The target is a DUF6881 domain-containing protein from Flavobacterium columnare.

Target sequence: MRYYKIEWIHNNNEEYPYLYILEIDSLQDETKKMEFYRDGRVYYATENIENGTFLSPIKFNDINDYNNSDDGEILKGIEITEENFNKQWLKGLACL

Starting nanobody, numbered sequentially along the chain: EVQLVESGGGLVQAGGSLRLSCVASGIGANFIRAAWYRQPPGNERDWVATIYIIVKYYADSVKGRFTVSRDNAKNTLYLQMNSLEPEDTATYYCWDYKNRIWGQGTLVTVSS

Predicted complex (target, then binder):
């Protein structure tokens, strides 16, 4: 399993997330995702649960796809540790 | 209720260009994760392009000719189609991954 954090820098309204955290398996499929919103909402998905969001139907190719800018919006993606992912995941669940 | 309405289809000569639009309406409607599909006459729907956050993906048959984009303020998804070929003739549909809904489609006919 590999773990990633993706910041989305934009001037859209509060219906657009500002942060994603991902768990990715050896087949490059998302197995866990959590989305964070500026108004404090949190949505998440696992292989068995869709709570406000869903796992990507597209293979995760490379974290560099998430170091990108377009039309005044910026994605900043990094690989994180399992420990850091689990801490952020549990923190997000506590906001439910 | 989220609704999607495509427009901009029509008849165009090979080598020409068209821009398709898809407008989303309803509570929670946006194109954070959205796609274009097309259905050639007598065939199944084929994937064309996806926008996922700001990352863009294309079918091999349209790479370099088609560009997907969106305007978040207008809640509109676009497909810019350049260098059109007769094989691009199809009804084009937008798809909202979140709500799992289709638009009604817009017909593109490319003549030789």
């Amino acid at each position: 399993m590999r773990y990633y954090k993706i910041e989305w820098i934009h001037n859209n309204n509060e219906e657009y997330p500002y942060l994603y955290i991902l768990e990715i398996d050896s087949l490059q499929d998302e197995t866990k995702k959590m989305e964070f919103y500026r108004d404090g909402r949190v949505y998440y998905a696992t292989e068995n649960i869709e709570n406000g969001t869903f796992l990507s139907p597209i293979k995760f190719n490379d974290i560099n796809d998430y170091n990108n800018s377009d039309d005044g919006e910026i994605l900043k993606g990094i690989e994180i540790t399992e420990e850091n992912f689990n801490k952020q995941w549990l923190k997000g669940l506590a906001c439910l | 209720e989220v609704q999607l309405v495509e427009s901009g289809g029509g008849l165009v000569q090979a080598g020409g260009s068209l821009r398709l639009s898809c407008v989303a309406s309803g509570i929670g409607a946006n194109f954070i994760r959205a796609a274009w599909y097309r259905q050639p006459p007598g065939n199944e729907r084929d994937w064309v392009a996806t926008i996922y956050i700001i990352v863009k993906y294309y079918a091999d048959s349209v790479k370099g000719r088609f560009t997907v984009s969106r305007d978040n303020a207008k809640n509109t998804l676009y497909l810019q189609m350049n260098s059109l070929e007769p094989e691009d003739t199809a009804t084009y549909y937008c798809w909202d991954y979140k709500n799992r809904i289709w638009g009604q489609g817009t017909l593109v006919t490319v003549s030789s």

All structures here are computer models, and all binding effects are predicted from them rather than measured.

Against the target, I53→F/Y57→W in CDR2 makes for a worse predicted binder than the starting design. F53 keeps the isoleucine's contacts with target W8, Y20 and L75 and adds Y66, but W57 leaves target I58. Binder R33 also loses target E35, T53 and F54, so the larger rings may disturb the fit beyond their own sites.

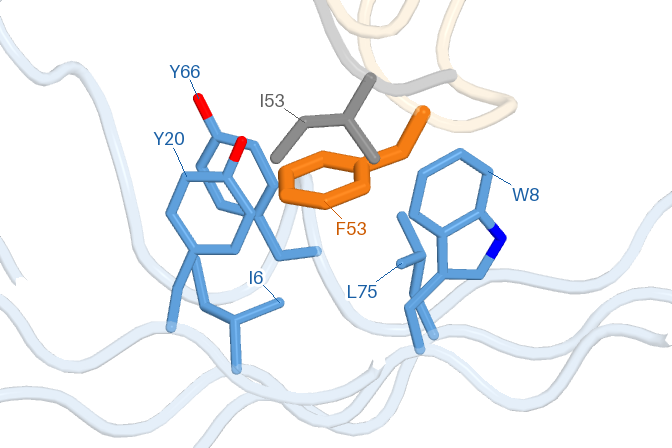
I53→F near target W8, Y20, Y66 and L75, with the old side chain gray, the new one orange and target residues blue. These views use one predicted model apiece and draw its polar contacts as dashes; the text goes by what most predictions agree on, which may be fewer bonds.

With I32→F/I53→V in place, the binder is predicted to underperform the running best, still the starting design. F32 in CDR1 adds target P17 to W8 and Y16, and V53 keeps the same partners. The contacts don't explain the decline, though valine may fill its hydrophobic site less completely.

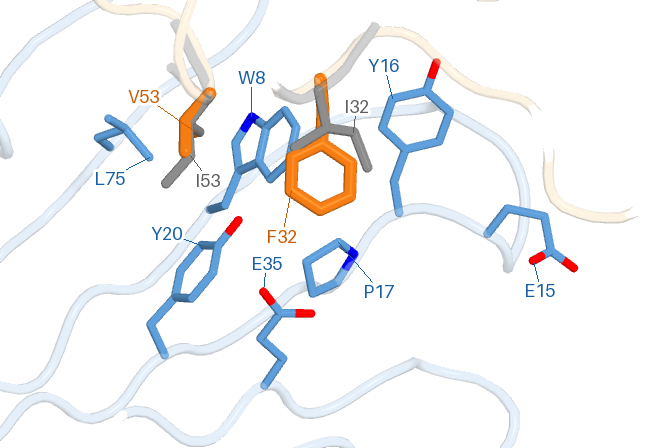
I32→F/I53→V among target W8, Y16, P17, Y20 and L75.

Y57→L/K98→Q/R100→Y is predicted to weaken binding. L57 still rests on target I58, and Q98 in CDR3 settles against target F54. The likeliest cost is at binder position 100, where tyrosine gives up arginine's salt bridge to target E50 and finds no lasting partner.

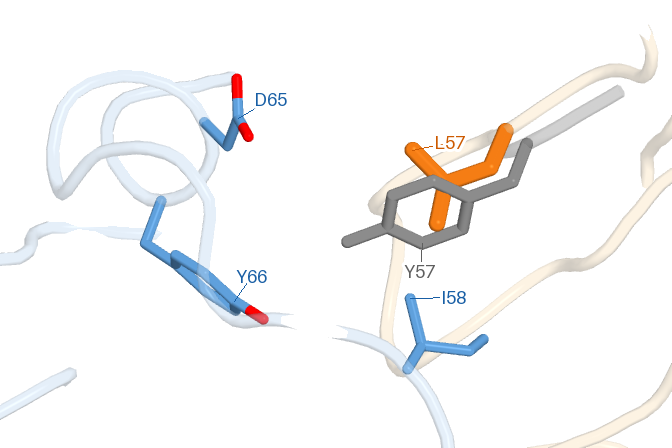
Y57→L beside target I58, D65 and Y66.

Introducing R33→H/Y52→N/Y97→D leaves predicted affinity about the same, and the mutant is not kept. H33 loses the salt bridge to target E35, D97 only grazes target F54 and P57, and N52 hydrogen-bonds to target Y66 instead of K33. That new bond, or removing arginine's positive charge from beside target K33, may offset the losses.

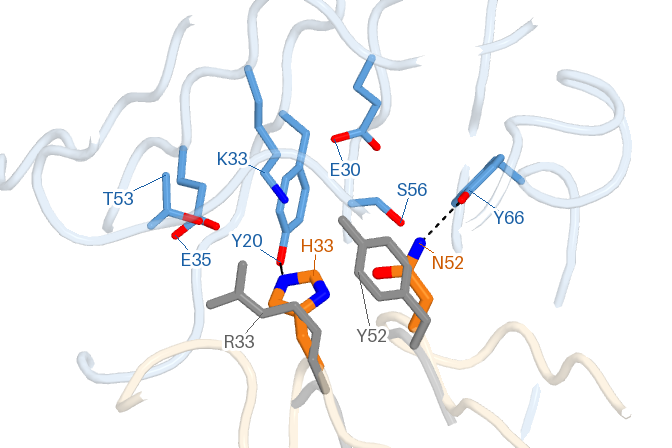
R33→H/Y52→N near target K33, E35 and Y66.

I32→W/K56→W/Y97→S makes for a far worse binder in the modelling. No reliable pose emerges, so we know only what is removed: isoleucine against target W8 and Y16, a salt bridge to target D70, and a ring against target F54 and P57.

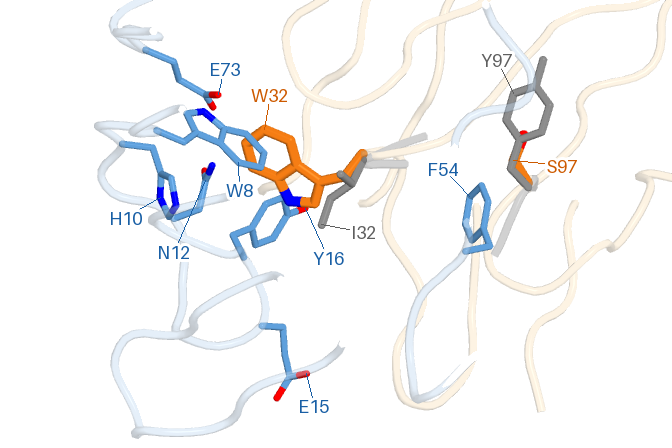
I32→W/Y97→S laid onto the earlier design's pose, near target W8, Y16 and F54.

Carrying I32→E/I53→H/K98→D, the binder is expected to fall far below the running best. Its placement is again uncertain. Both isoleucines lay against target aromatics, including W8, and polar replacements would plausibly pay a penalty for shedding water there.

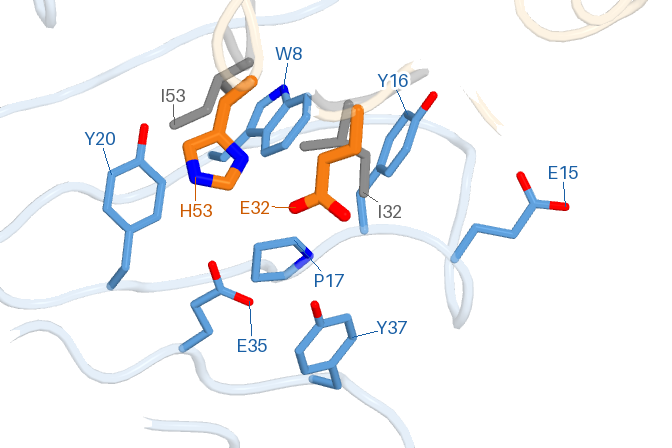
I32→E/I53→H near target W8, Y16, Y20 and E35.

In the calculations, T50→A/Y97→R weakens binding greatly. There is no trustworthy pose to inspect. Binder T50 only brushed target I58, whereas Y97 lay on target F54 and P57, so I suspect the arginine, although neither substitution is tested alone.

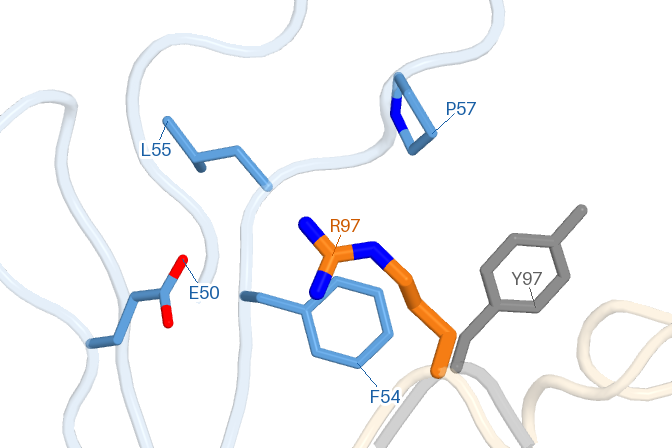
Y97→R near target E50, F54 and P57.

Introducing R33→L/Y52→D/I53→M raises predicted affinity greatly, and this mutant becomes the running best. L33 lies against target F54 and I58, trading the salt bridge to E35 for hydrophobic contact and removing a like charge near target K33. D52 hydrogen-bonds to target Y66, while the flexible M53 reaches target I6 and Y66 as well as W8, Y20 and L75. Binder Y57 moves from target I58 to a hydrogen bond with D65. Better coverage of nonpolar surface probably helps, but the credit belongs to the set.

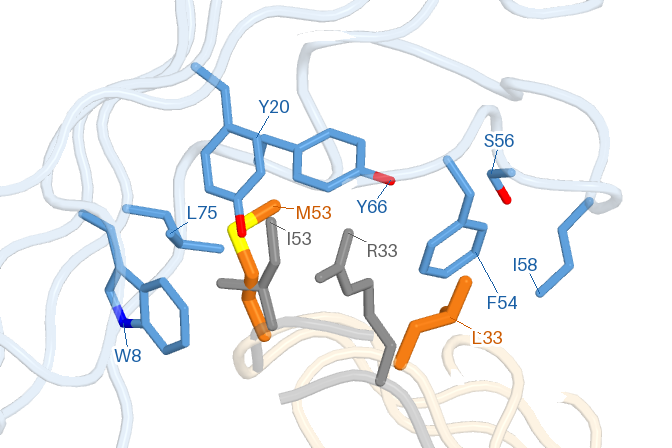
R33→L/I53→M among target W8, Y20, F54, I58, Y66 and L75.

On this new background, I54→T/K98→R makes for a worse predicted binder. R98 gains a salt bridge to target E35 and a hydrogen bond to the backbone of G52. T54 hydrogen-bonds to target N68 but loses S69, D70 and I74, suggesting that isoleucine's broad packing is worth more than the new polar bonds.

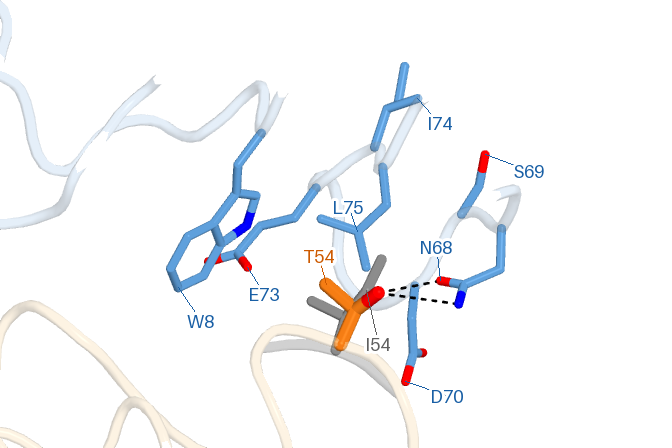
I54→T beside target N68, S69, D70, E73, I74 and L75.

With N30→D/I32→E in place, the binder is predicted to trail the running best by a wide margin. D30 leans on target Y16. E32 hydrogen-bonds to target Y20 but leaves W8 and brings its carboxylate close to target E35, so repulsion probably compounds the lost hydrophobic contact.

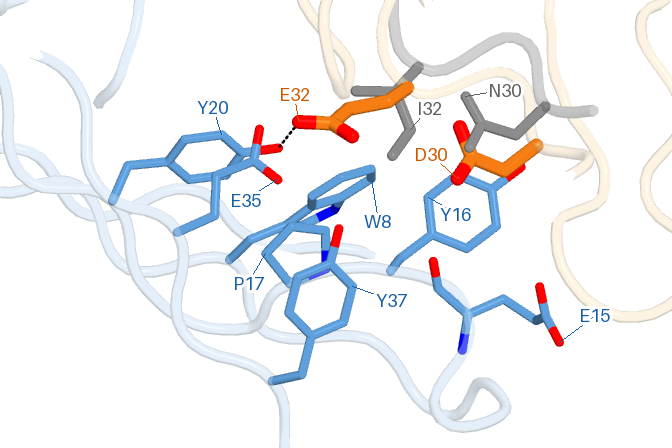
N30→D/I32→E near target W8, Y16, Y20 and E35.

T50→W/K98→V is computed to weaken binding sharply. W50 now presses on target I58, and V98 stays on target F54. However, binder Y97 loses target I58, D52 its packing against target Y66, and Y57 its hydrogen bond to target D65, as though the bulky indole displaces its neighbours.

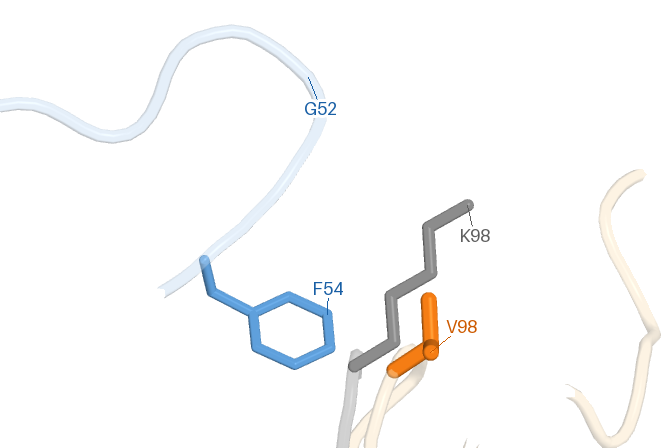
K98→V beside target G52 and F54.

Introducing F31→V/I54→Y/R100→K lowers the expected affinity greatly. V31 only skims target Y16, and Y54 picks up target W8 at the expense of N68, S69 and I74. K100 keeps the positive charge but not the salt bridge to target E50, which may need arginine's reach.

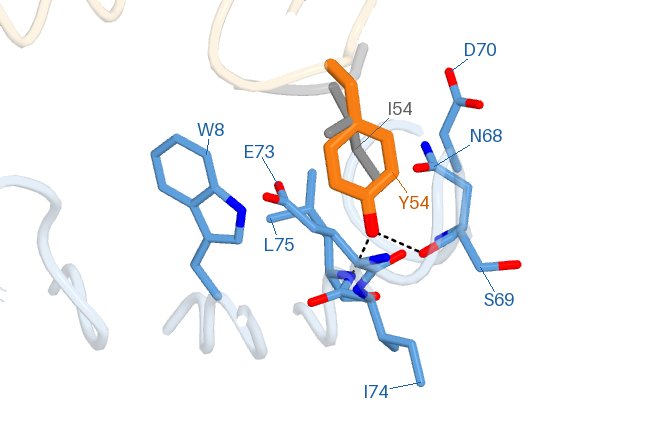
I54→Y near target W8, D70, E73 and L75.

Against the target, I32→V/I54→F/Y97→S gives a much poorer predicted binder. The valine and phenylalanine keep their predecessors' partners. S97 loses target P57 and I58, and binder K98 slips off target F54, which points to the missing CDR3 ring without isolating it.

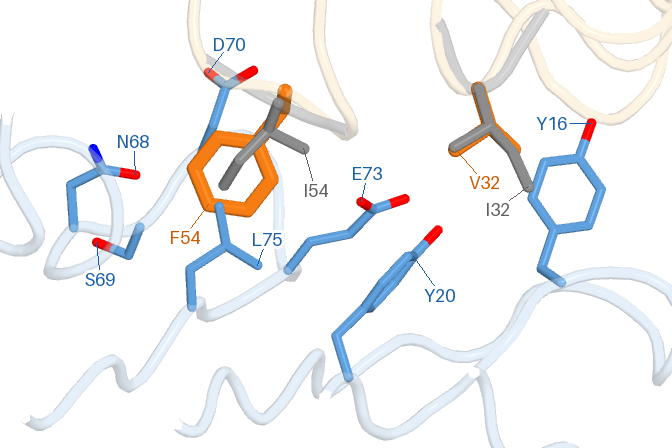
I32→V/I54→F near target Y16, N68, E73 and L75.

With L33→M/Y97→F, the modelled binder underperforms the running best. M33 adds target P57, while F97 loses target I58. These conservative substitutions may act indirectly, since in CDR2 the hydrogen bonds from D52 to target Y66 and from Y57 to target D65 both disappear.

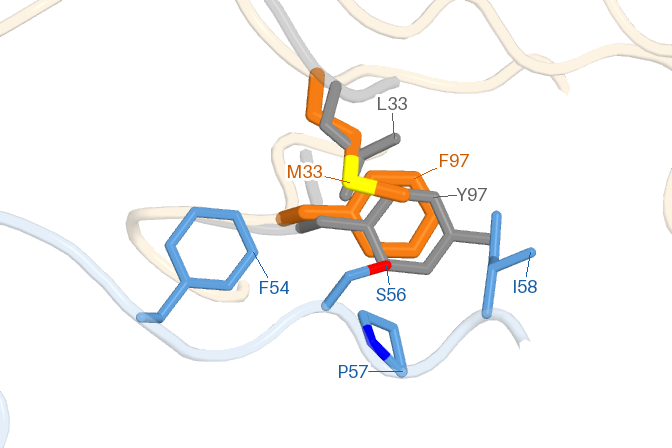
L33→M/Y97→F beside target F54, S56, P57 and I58.

I32→Y/Y57→K/Y97→F is predicted to weaken binding greatly. Y32 adds a hydrogen bond to target E35, K57 forms a salt bridge with target D65, and F97 keeps the tyrosine's partners. Some packing on target D65 and Y66 goes, but the contacts hardly explain so large a drop.

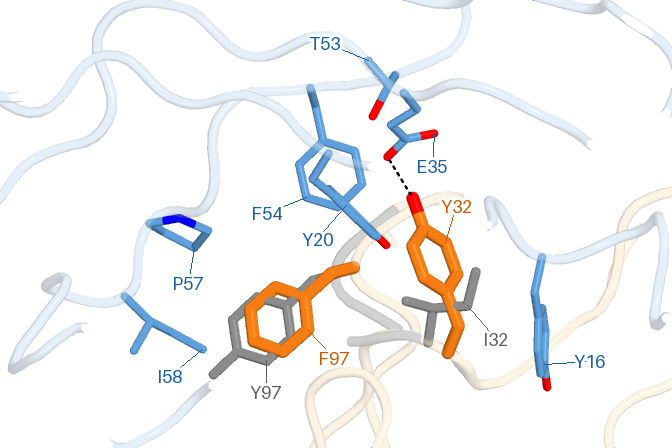
I32→Y/Y97→F near target Y16, E35, F54, P57 and I58.

Putting I32→Q/Y97→H into the binder lowers its computed affinity steeply. Q32 abandons target W8 and Y16 for P17 and hydrogen bonds to Y20 and E35. H97 loses target I58, and binder D52 loses target Y66. Again, polar bonds seem a poor exchange for packing against aromatics.

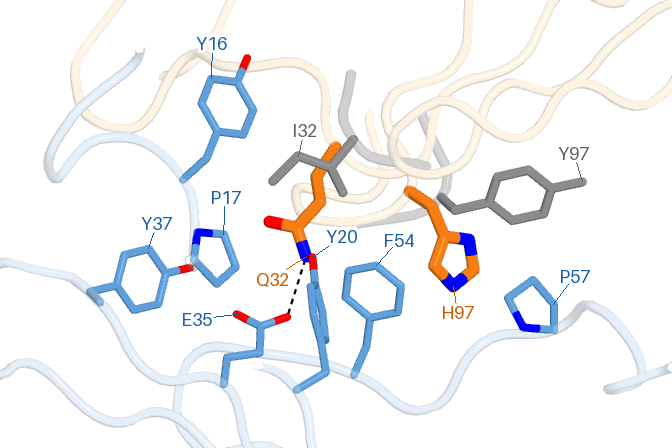
I32→Q/Y97→H near target P17, Y20, E35, F54 and P57.

L33→V/I54→P/Y57→F makes for a far worse predicted binder. The pose shifts: P54 moves from the target's N68 to I74 stretch toward W8 and Y20, and binder I32 loses target W8 and Y16. F57 lacks the hydroxyl to bond with target D65. Proline's constrained backbone may reshape CDR2 and drive the shift.

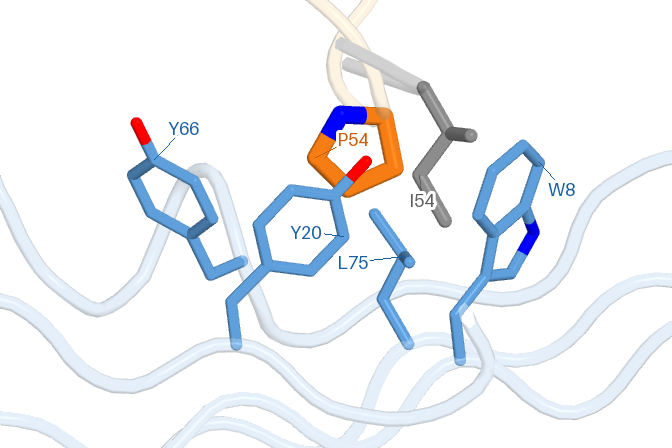
I54→P near target W8, Y20, Y66 and L75, with the old binder laid onto the new pose.

With L33→F/D52→E in place, the binder is predicted to outperform the running best, and replaces it. F33 spreads across target F54, S56, P57 and I58, while E52 keeps the hydrogen bond and packing with target Y66 despite approaching the like charge of target E30. Valine at binder position 33 reached the same residues in a shifted pose, so any benefit may come from the ring's broad face with the rest of the interface largely intact. The glutamate may also contribute.

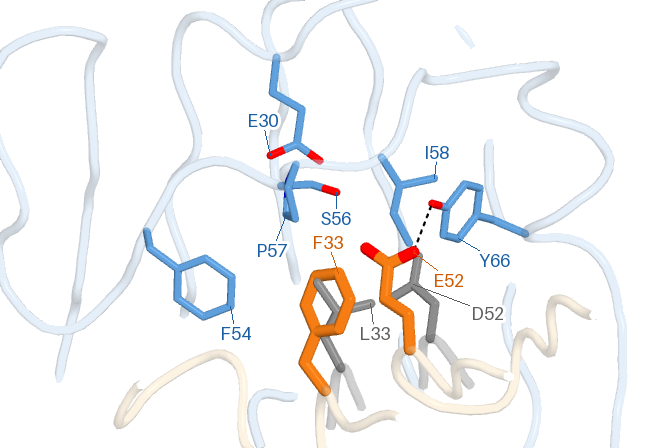
L33→F/D52→E among target E30, F54, S56, P57, I58 and Y66.

From there, F33→I/E52→Y/K98→Q is predicted to weaken binding greatly. I33 loses target S56 and P57, and Y52 leaves target Y66 to hydrogen-bond with E30 and K33. Q98 stays on target F54, so the other two substitutions are the likelier causes.

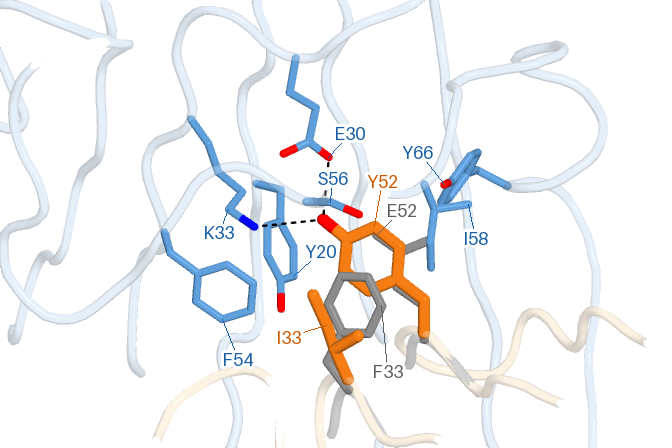
F33→I/E52→Y near target E30, K33, F54, I58 and Y66.

The best design overall carries R33→F/Y52→E/I53→M relative to the start. It is predicted to bind far better, with a confidently modelled interface.

Final sequence: EVQLVESGGGLVQAGGSLRLSCVASGIGANFIFAAWYRQPPGNERDWVATIEMIVKYYADSVKGRFTVSRDNAKNTLYLQMNSLEPEDTATYYCWDYKNRIWGQGTLVTVSS

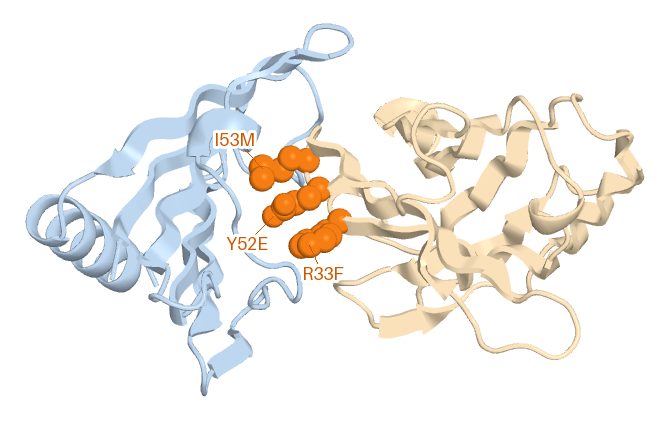
The whole final complex, with the target pale blue, the binder pale orange and the side chains of R33→F/Y52→E/I53→M as orange spheres.

The predictions favor a binder that covers two largely hydrophobic areas of this target. Around target W8, Y16, Y20 and L75, they prefer nonpolar, nonaromatic side chains: binder I32, M53 and I54, the last also lying along target N68 to D70, E73 and I74. On the target loop from F54 to I58, they prefer rings, supplied by binder F33, Y57 and Y97. Both improved mutants place an acidic residue at binder position 52, hydrogen-bonded to target Y66. The best design also retains salt bridges from binder K56 to target D70 and R100 to target E50, and hydrogen bonds from framework N72 to target N12, Y16 and E73.

The models disfavor polar or bulky residues at binder position 32, replacing I54 or R100, tryptophan at 50, and trading packing for extra polar bonds. Because every mutant combines substitutions, these preferences for individual positions remain inferences.